# Nanobody mutations against a deazaflavin-dependent oxidoreductase

The target was a nitroreductase family deazaflavin-dependent oxidoreductase from Actinomycetes.

Target sequence: MTTLSPRHRIRNRIVILLHRLGLPSGPMYLLTVPGRATGRPRTTPVAPVLVDGTRYLVQAYPNADWVKNVRAAGHGILTRGRHAQPVNLVELPEPERAPILRAFPAQNPRGAGAFVRNGLVESESPEDFAAAAARCPLFRVTPR

Starting nanobody, numbered sequentially: EVQLVESGGGLVQAGGSLRLSCVASGIGANVNNMAWYRQPPGNERDWVATIWPGNTYYADSVKGRFTVSRDNAKNTLYLQMNSLEPEDTATYYCWDLVNNIWGQGTLVTVSS

Predicted starting complex, target first:
Amino acid sequence: MTTLSPRHRIRNRIVILLHRLGLPSGPMYLLTVPGRATGRPRTTPVAPVLVDGTRYLVQAYPNADWVKNVRAAGHGILTRGRHAQPVNLVELPEPERAPILRAFPAQNPRGAGAFVRNGLVESESPEDFAAAAARCPLFRVTPR
Amino acid sequence: EVQLVESGGGLVQAGGSLRLSCVASGIGANVNNMAWYRQPPGNERDWVATIWPGNTYYADSVKGRFTVSRDNAKNTLYLQMNSLEPEDTATYYCWDLVNNIWGQGTLVTVSS
């Protein structure tokens, strides 16, 4: 299973720094949530997908720290460049995930490619993404 | 553009109390998503408390002794510190999580 490497941690810190200087990369946002054990603010890059006017956060790794933190808190701050918005984050039940995952590859081709390269889905097809519904946590984003 | 100014620090005997204030000013200022941090002498900044709409969180070292609150009409964040101990000696900072702005800090010294 994937462990957090020093290069991955360095890349995330660079992305966060560039984002805060007003240089966001592609579709990336920053998500700040309370840590589930401490309540301490935690920031991570995320890439929302837009379906029928609603944003969703998708995670390929169900045990990612930010997923656990969002499950505990139900809210956070979603930031793009210098624009930040407090949001509610409501986890979708598994049966509702497939339509959202199906839409992901068209909206985030670089992210879809990363899913394939990391072995998370077999191809960039909408059907292969939809088939991953059971293992991909999804959160609906609404204004807080 | 948003500015934060902390106040209320000072010298207090162990077992005493202080209330810190953090006033937010400027266009778009509010105190909905705020945190308190502290920096003990010679140490790094460490988290104390966070207040979000509907939720508050505390570091284990201050639970039961410190209370964070806000007055939205005054754009002011408070930290009520009770049962102070020498280990609470630090410069206390407020942090605006939305705008990523820090105050200048206010010094708290707890004598034994």
């Amino acid at each position: 299973m994937t462990t957090l490497s020093p290069r991955h941690r360095i890349r995330n810190r660079i992305v966060i720094l560039l984002h805060r200087l007003g240089l966001p990369s592609g579709p990336m946002y920053l998500l700040t949530v309370p840590g589930r054990a401490t309540g301490r603010p935690r920031t991570t890059p995320v890439a929302p997908v837009l379906v029928d006017g609603t944003r969703y956060l998708v995670q390929a790794y169900p045990n990612a720290d930010w997923v656990k933190n969002v499950r505990a808190a139900g809210h956070g701050i979603l930031t793009r460049g210098r624009h930040a918005q407090p949001v509610n984050l409501v986890e979708l039940p598994e049966p509702e995930r497939a339509p959202i995952l199906r839409a992901f590859p068209a909206q985030n081709p670089r992210g879809a490619g990363a899913f394939v390269r990391n072995g998370l889905v077999e191809s960039e097809s909408p059907e292969d993404f939809a088939a991953a519904a059971a293992r991909c946590p999804l959160f609906r984003v609404t204004p807080r | 553009e948003v500015q934060l100014v902390e106040s209320g620090g000072g010298l207090v005997q162990a077992g005493g109390s202080l209330r810190l204030s953090c006033v937010a000013s400027g266009i778009g200022a509010n105190v909905n998503n705020m945190a308190w941090y502290r920096q003990p002498p010679g140490n790094e900044r460490d988290w104390v408390a966070t207040i979000w709409p509907g939720n508050t969180y505390y570091a284990d070292s201050v639970k039961g002794r410190f209370t964070v609150s806000r007055d939205n009409a005054k754009n002011t964040l408070y930290l009520q510190m009770n049962s102070l101990e020498p280990e609470d000696t630090a410069t206390y900072y407020c942090w605006d999580l939305v705008n990523n702005i820090w105050g200048q800090g206010t010094l708290v010294t707890v004598s034994s």

All structures and binding effects reported here, however plausible, were computed rather than measured.

## Step 1. p.Leu97Met

Binder Leu97, in CDR3, lay against target Pro41. The predicted effect of p.Leu97Met was favorable, and the variant became the current lead. Met97 kept that contact, while binder Trp52 lost touch with target Thr32. Flexible methionine may have fitted the proline ring better, although the contacts did not explain the gain.

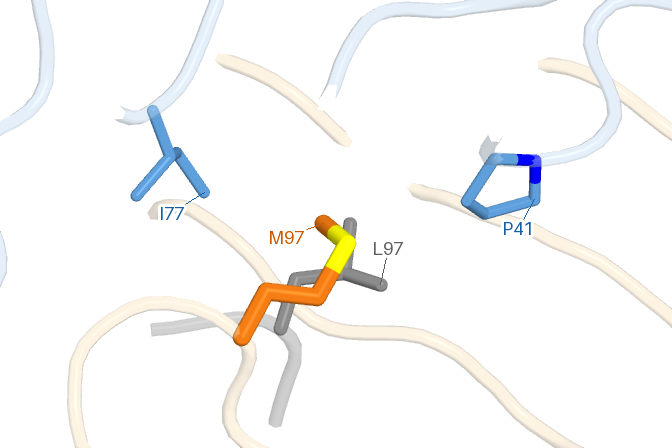
p.Leu97Met beside target Pro41 and Ile77, with the old side chain gray, the new one orange and target residues blue. Each close-up shows one of several predicted models, with close polar atoms joined by dashes; the text goes by what most predictions agree on, which may be fewer bonds.

## Step 2. p.Asn33Pro

Binder Asn33, in CDR1, rested on target Ile77. Proline here was predicted to disfavor binding relative to the current lead and was not kept. No reliable pose emerged, possibly because proline restricts the backbone and removes its amide hydrogen.

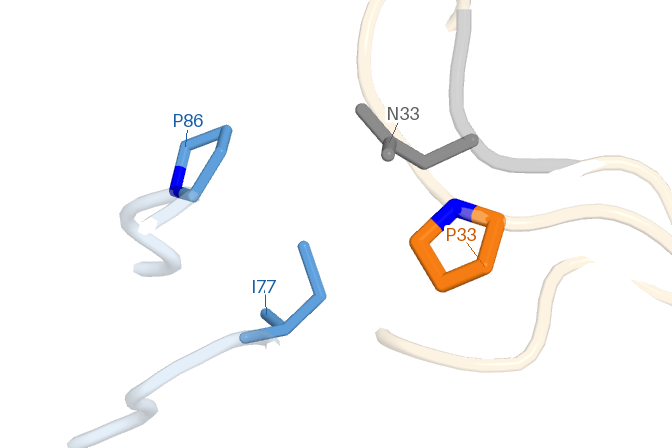
p.Asn33Pro with target Ile77 and Pro86.

## Step 3. p.Pro53Gly

Binder Pro53, in CDR2, formed a backbone hydrogen bond to target Arg144. The prediction for p.Pro53Gly was sharply reduced binding, and it was set aside. The complex could not be modelled with confidence. Glycine can make the same bond, but in this background the loop may have needed proline's rigidity.

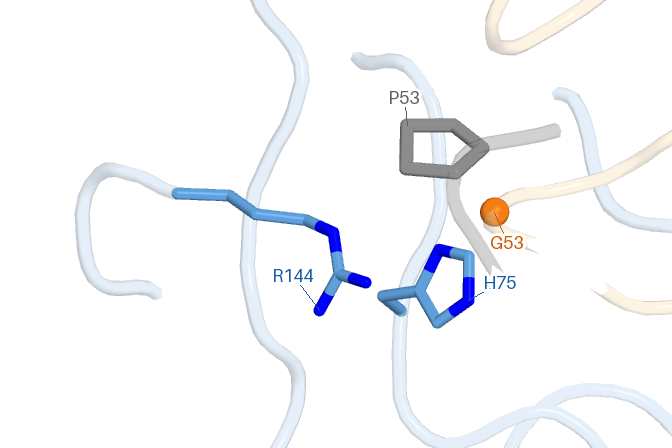
p.Pro53Gly with target His75 and Arg144.

## Step 4. p.Tyr57Arg/p.Tyr58Ser

In CDR2, binder Tyr57 lay against target Pro34 and Gly39, while Tyr58 only grazed target Thr38. Swapped into the current lead, the pair severely impaired predicted binding and was dropped. The pose was uncertain. Losing Tyr57's ring was the likelier cause, given its closer contact, but the mutations were not separated.

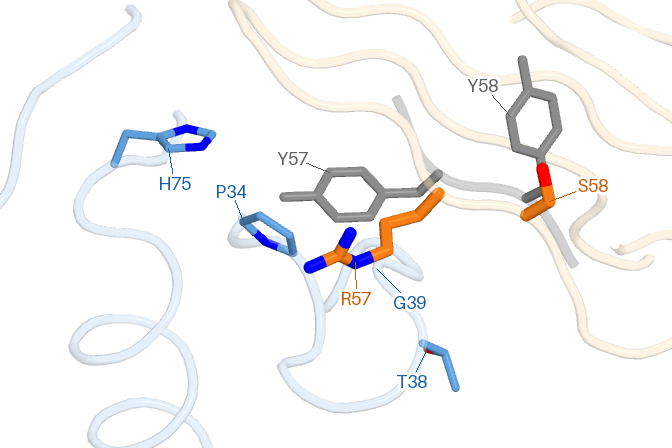
p.Tyr57Arg/p.Tyr58Ser with target Pro34, Thr38, Gly39 and His75.

## Step 5. p.Thr50Arg/p.Tyr57Arg

Binder Thr50, in CDR2, brushed target Pro41, and Tyr57 covered target Pro34 and Gly39. Once both became arginine, the nanobody was a much weaker predicted binder, so the current lead stood. No dependable pose was found. Added positive charge near target Arg40 may have compounded the loss of the ring.

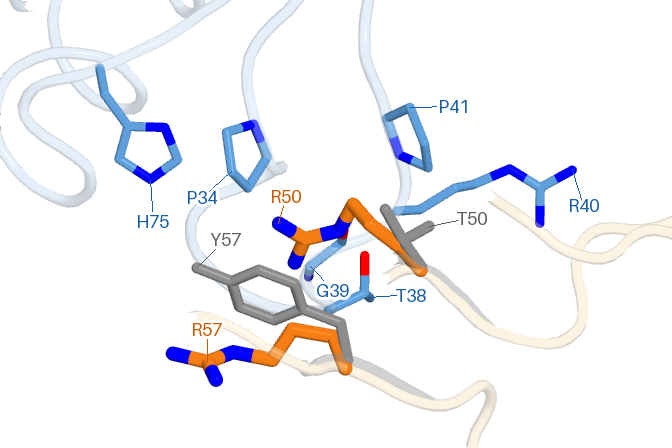
p.Thr50Arg/p.Tyr57Arg laid onto the earlier pose, with target Pro34, Gly39, Arg40 and Pro41.

## Step 6. p.Asn33Asp/p.Tyr57Ile

Binder Asn33 touched target Ile77, and binder Tyr57 met target Pro34 and Gly39. The computed effect of this pair was strongly unfavorable, and it was discarded. The binder's placement was unresolved. Either a charge beside hydrophobic Ile77 or a branched side chain replacing a flat ring could have been responsible.

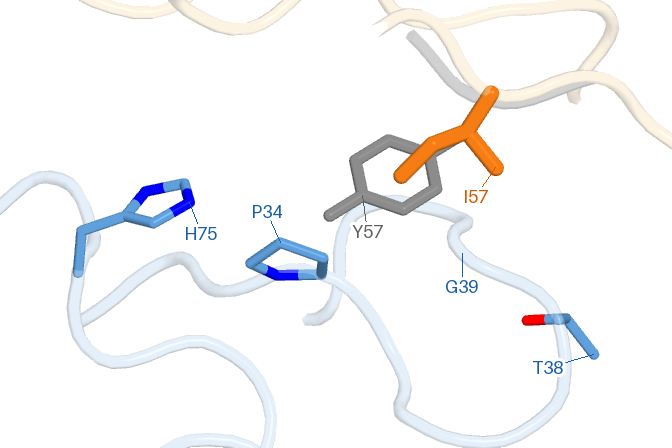
The p.Tyr57Ile mutation with target Pro34, Thr38, Gly39 and His75.

## Step 7. p.Tyr57His/p.Asn100Tyr

Binder Tyr57 lay on target Pro34 and Gly39, and binder Asn100, in CDR3, met Arg20 in a target helix. Together the mutations were predicted to disfavor binding strongly, and neither was retained. No trustworthy pose resulted. Histidine may have been too small or polar, or tyrosine too bulky beside Arg20.

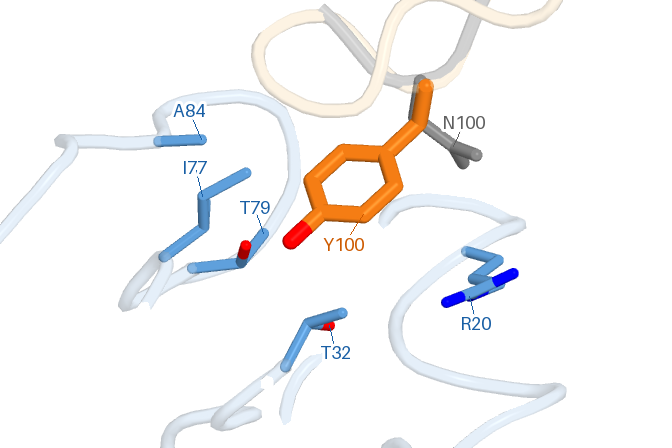
The p.Asn100Tyr mutation laid onto the earlier pose, with target Arg20, Thr32 and Ile77.

## Step 8. p.Met97Tyr/p.Asn100Tyr

Binder Met97 and Asn100 contacted target Pro41 and Arg20, respectively. The prediction was greatly reduced binding, leaving the current lead unchanged. The modelled arrangement was unreliable, perhaps because the rings crowded CDR3. Tyr100 was shared with step 7 but was never tested alone.

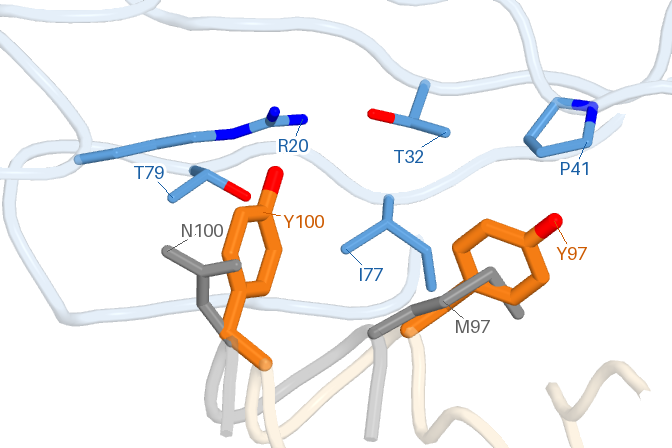
p.Met97Tyr/p.Asn100Tyr with target Arg20, Pro41 and Ile77.

## Step 9. p.Trp52Phe/p.Val98Leu

Binder Trp52, in CDR2, spanned target Val33, Pro34, His75, Gly76 and Ile77. Binder Val98, in CDR3, touched target Ala84 and Pro86. Swapped in together, the mutations boosted predicted binding, and both entered the current lead.

Phe52 retained Pro34, His75 and Ile77, while Leu98 added Ile77 to valine's contacts. Binder Asn55 gained packing against target His75 and a hydrogen bond to target Arg144, and binder Tyr57 hydrogen-bonded to His75. The smaller ring may have let CDR2 settle while leucine extended the hydrophobic contact, but neither could be credited alone.

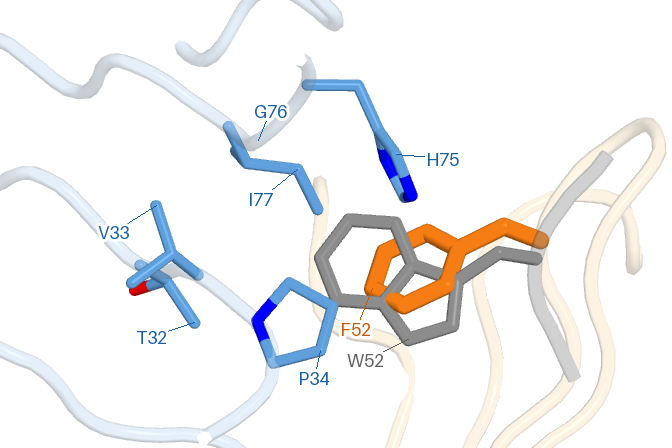
The p.Trp52Phe mutation with target Val33, Pro34, His75, Gly76 and Ile77.

## Step 10. p.Asn55Gly

Binder Asn55, in CDR2, leaned on target His75 and hydrogen-bonded to target Arg144. With glycine introduced, the nanobody became a far weaker predicted binder, and asparagine was kept. Gly55 made no stable target contact. The hydrogen bonds from binder Pro53 to Arg144 and binder Tyr57 to His75 also vanished, as did contact between binder Met97 and target Ile77. This spread suggested that Asn55 helped hold the loop in shape.

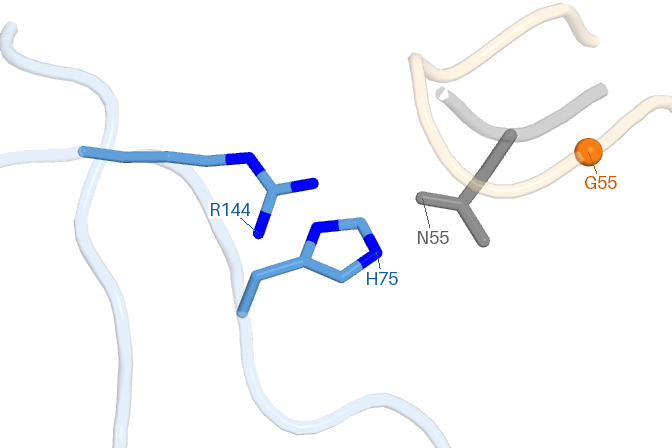
p.Asn55Gly with target His75 and Arg144.

## Step 11. p.Tyr57Ile

Binder Tyr57 now combined its contacts at target Pro34 and Gly39 with a hydrogen bond to target His75. The predicted effect of isoleucine alone was strongly unfavorable, and it was rejected. No credible pose remained. Hydrophobicity was apparently insufficient: a broad, flat ring probably suits the proline and the exposed glycine backbone, consistent with the earlier replacements here.

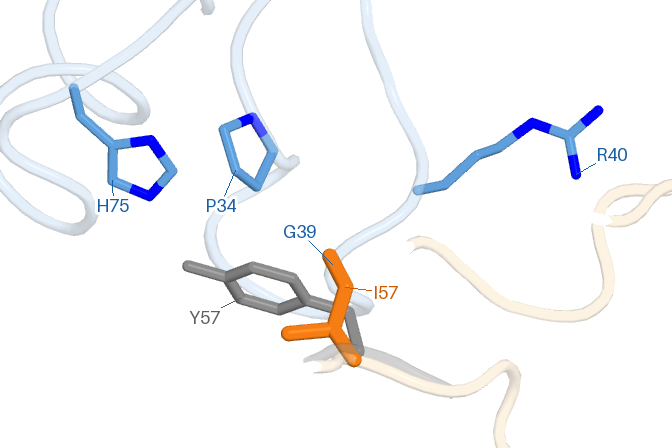
p.Tyr57Ile laid onto the earlier pose, with target Pro34, Gly39, Arg40 and His75.

## Step 12. p.Asn33Tyr/p.Pro53Gly

Binder Asn33 touched target Ile77, and the backbone of binder Pro53 hydrogen-bonded to target Arg144. This combination was predicted to favor binding and became the current lead.

Tyr33 lay against target Ile77 and Pro86 and hydrogen-bonded to Arg144, while Gly53 preserved the backbone bond. Binder Thr50 gained a hydrogen bond to the backbone of target Gly39, and binder Phe52 reached target Gly76. Asn55 lost its contacts with His75 and Arg144, and Tyr57 its bond to His75, so these appeared dispensable here. Given step 3, Gly53 seemed to depend on context, perhaps on Tyr33 also holding Arg144.

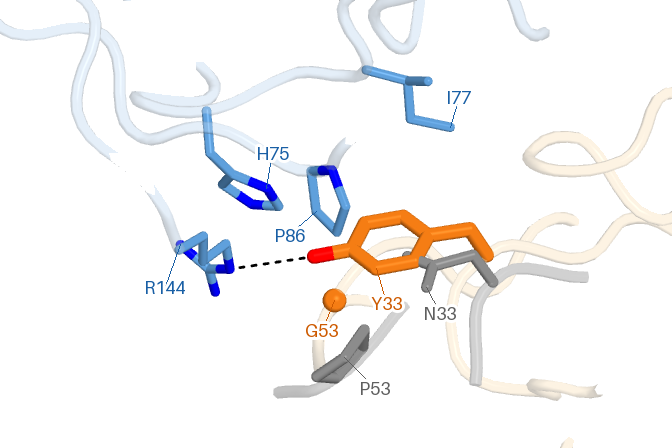
p.Asn33Tyr/p.Pro53Gly with target His75, Ile77, Pro86 and Arg144.

## Step 13. p.Ala35Tyr/p.Phe52Ser

Binder Ala35, near the end of CDR1, made marginal contact with target Pro41. Binder Phe52 covered target Val33, Pro34 and His75 through Ile77. The prediction was a steep fall in binding, and the pair was dropped. The pose was indeterminate. Serine probably left that surface uncovered, and tyrosine may not have fitted in alanine's space.

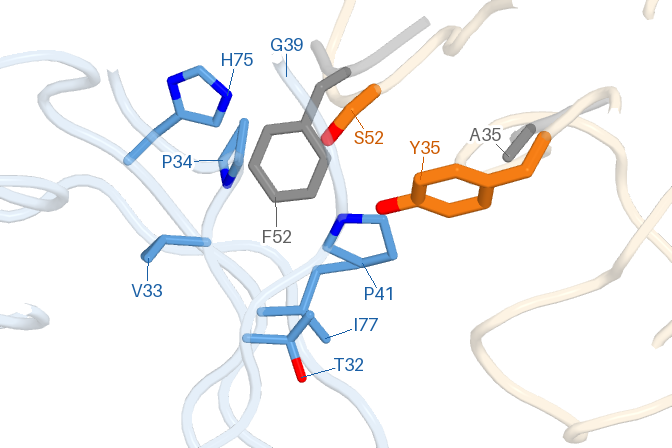
p.Ala35Tyr/p.Phe52Ser with target Val33, Pro34, Pro41, His75 and Ile77.

## Step 14. p.Tyr33Asn/p.Leu98Phe

Binder Tyr33 and Leu98 both touched target Ile77 and Pro86. Tyr33 also hydrogen-bonded to target Arg144, and Leu98 reached target Ala84. Placed in the current lead, the mutations greatly impaired predicted binding and were not kept.

Asn33 retained only Ile77, whereas Phe98 kept leucine's contacts and added target Gln85. Binder Gly53 lost its bond to Arg144, and binder Met97 lost Ile77. As in step 3, Asn33 may have supported Gly53 poorly, although the bulk of Phe98 could have contributed.

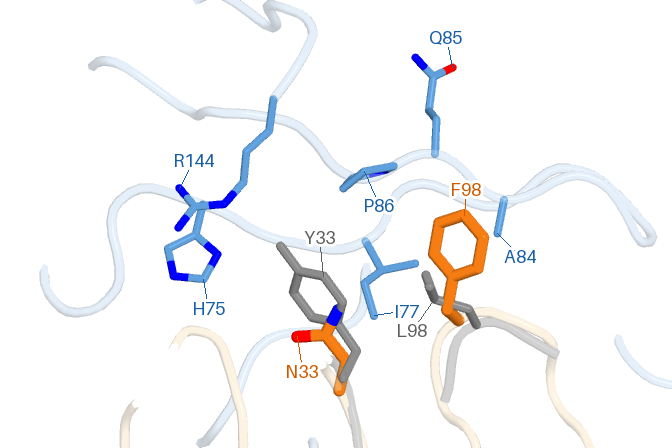
p.Tyr33Asn/p.Leu98Phe with target Ile77, Ala84, Gln85, Pro86 and Arg144.

## Step 15. p.Thr50Lys/p.Phe52Trp

Binder Thr50 hydrogen-bonded to the backbone of target Gly39, and binder Phe52 covered the patch around target Pro34 and Ile77. Once both were replaced, predicted binding was much weaker, and the current lead stayed. No convincing pose was obtained. Earlier designs had accommodated tryptophan, which cast suspicion on lysine's length and charge without proving it responsible.

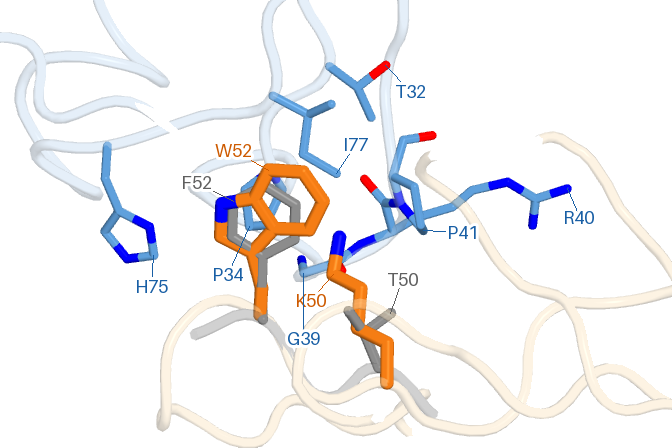
p.Thr50Lys/p.Phe52Trp laid onto the earlier pose, with target Pro34, Gly39, Arg40 and Ile77.

## Step 16. p.Phe52Gln

Binder Phe52 contacted target Val33, Pro34, His75, Gly76 and Ile77. The computed effect of glutamine was strongly unfavorable, so phenylalanine remained. Gln52 touched only His75, and the hydrogen bonds from binder Tyr33 to target Arg144 and binder Thr50 to target Gly39 disappeared. The ring probably both covered this largely nonpolar patch and positioned its neighbors.

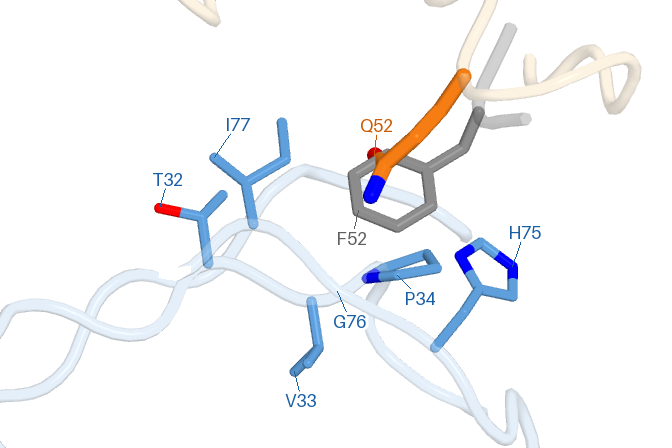
p.Phe52Gln with target Val33, Pro34, His75, Gly76 and Ile77.

## Step 17. p.Thr50Lys/p.Leu98Ala

Binder Thr50 bonded to the backbone of target Gly39, while binder Leu98 rested on target Ile77, Ala84 and Pro86. The pair was predicted to disfavor binding heavily and was discarded. The pose was again unreliable. Lysine may have been repelled by target Arg40, and alanine was probably too short to replace leucine.

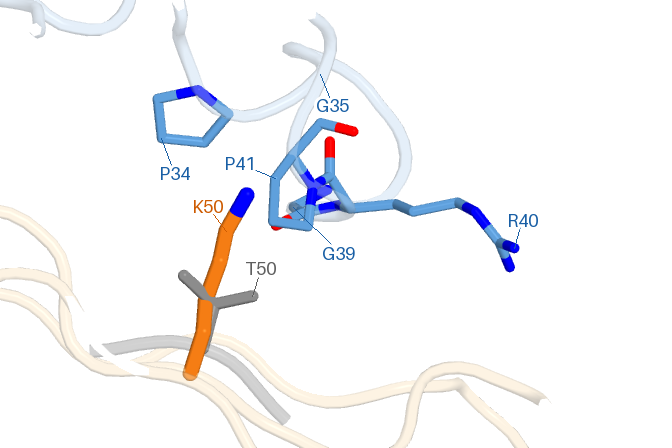
The p.Thr50Lys mutation laid onto the earlier pose, with target Gly39, Arg40 and Pro41.

## Step 18. p.Phe52Leu/p.Gly53Thr

Binder Phe52 spanned the target's Pro34 and Ile77 patch, and the backbone of binder Gly53 bonded to target Arg144. The prediction was greatly reduced binding, and neither mutation was adopted. The binder could not be placed reliably. Leucine lacks a flat face, and branched threonine may have strained the loop, but their effects were not separable.

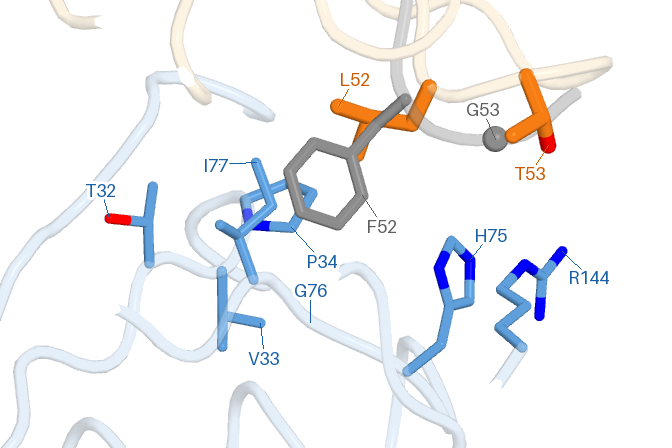
p.Phe52Leu/p.Gly53Thr laid onto the earlier pose, with target Pro34, His75, Ile77 and Arg144.

## The best design and the target's preferences

The best design, from step 12, carried p.Asn33Tyr/p.Trp52Phe/p.Pro53Gly/p.Leu97Met/p.Val98Leu. It was predicted to bind far better than the starting nanobody, with a confidently modelled interface.

Final sequence: EVQLVESGGGLVQAGGSLRLSCVASGIGANVNYMAWYRQPPGNERDWVATIFGGNTYYADSVKGRFTVSRDNAKNTLYLQMNSLEPEDTATYYCWDMLNNIWGQGTLVTVSS

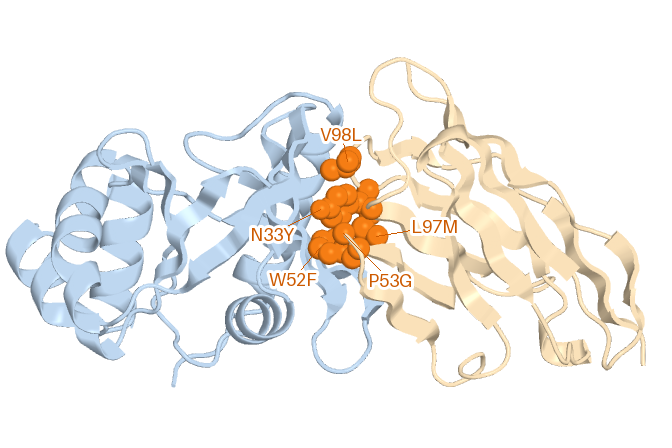
The final complex, with the target pale blue, the binder pale orange and side chains that differ from the start as orange spheres.

The predictions favored aromatic rings on the binder: Phe52 over target Val33, Pro34 and His75 through Ile77, Tyr57 over Pro34 and Gly39, and Tyr33 bridging Ile77, Pro86 and Arg144. In CDR3, they favored nonaromatic hydrophobic residues, with Met97 against target Pro41 and Ile77, and Leu98 against Ile77, Ala84 and Pro86. Compact Thr50 and the Gly53 backbone supplied hydrogen bonds to target Gly39 and Arg144, respectively, though Gly53 was favored only alongside Tyr33.

Binder Asp46, salt-bridged to target Arg40, Trp47, against target Thr38 through Pro41, and Trp95, against Pro41, also carried the interface but were never varied.

The predictions argued against losing the ring at binder position 52 or 57, and against Pro33 or Gly55. On the weaker evidence of paired mutations, they also discouraged long, positive side chains at 50, alanine at 98, and large rings at 35, 97, 98 or 100.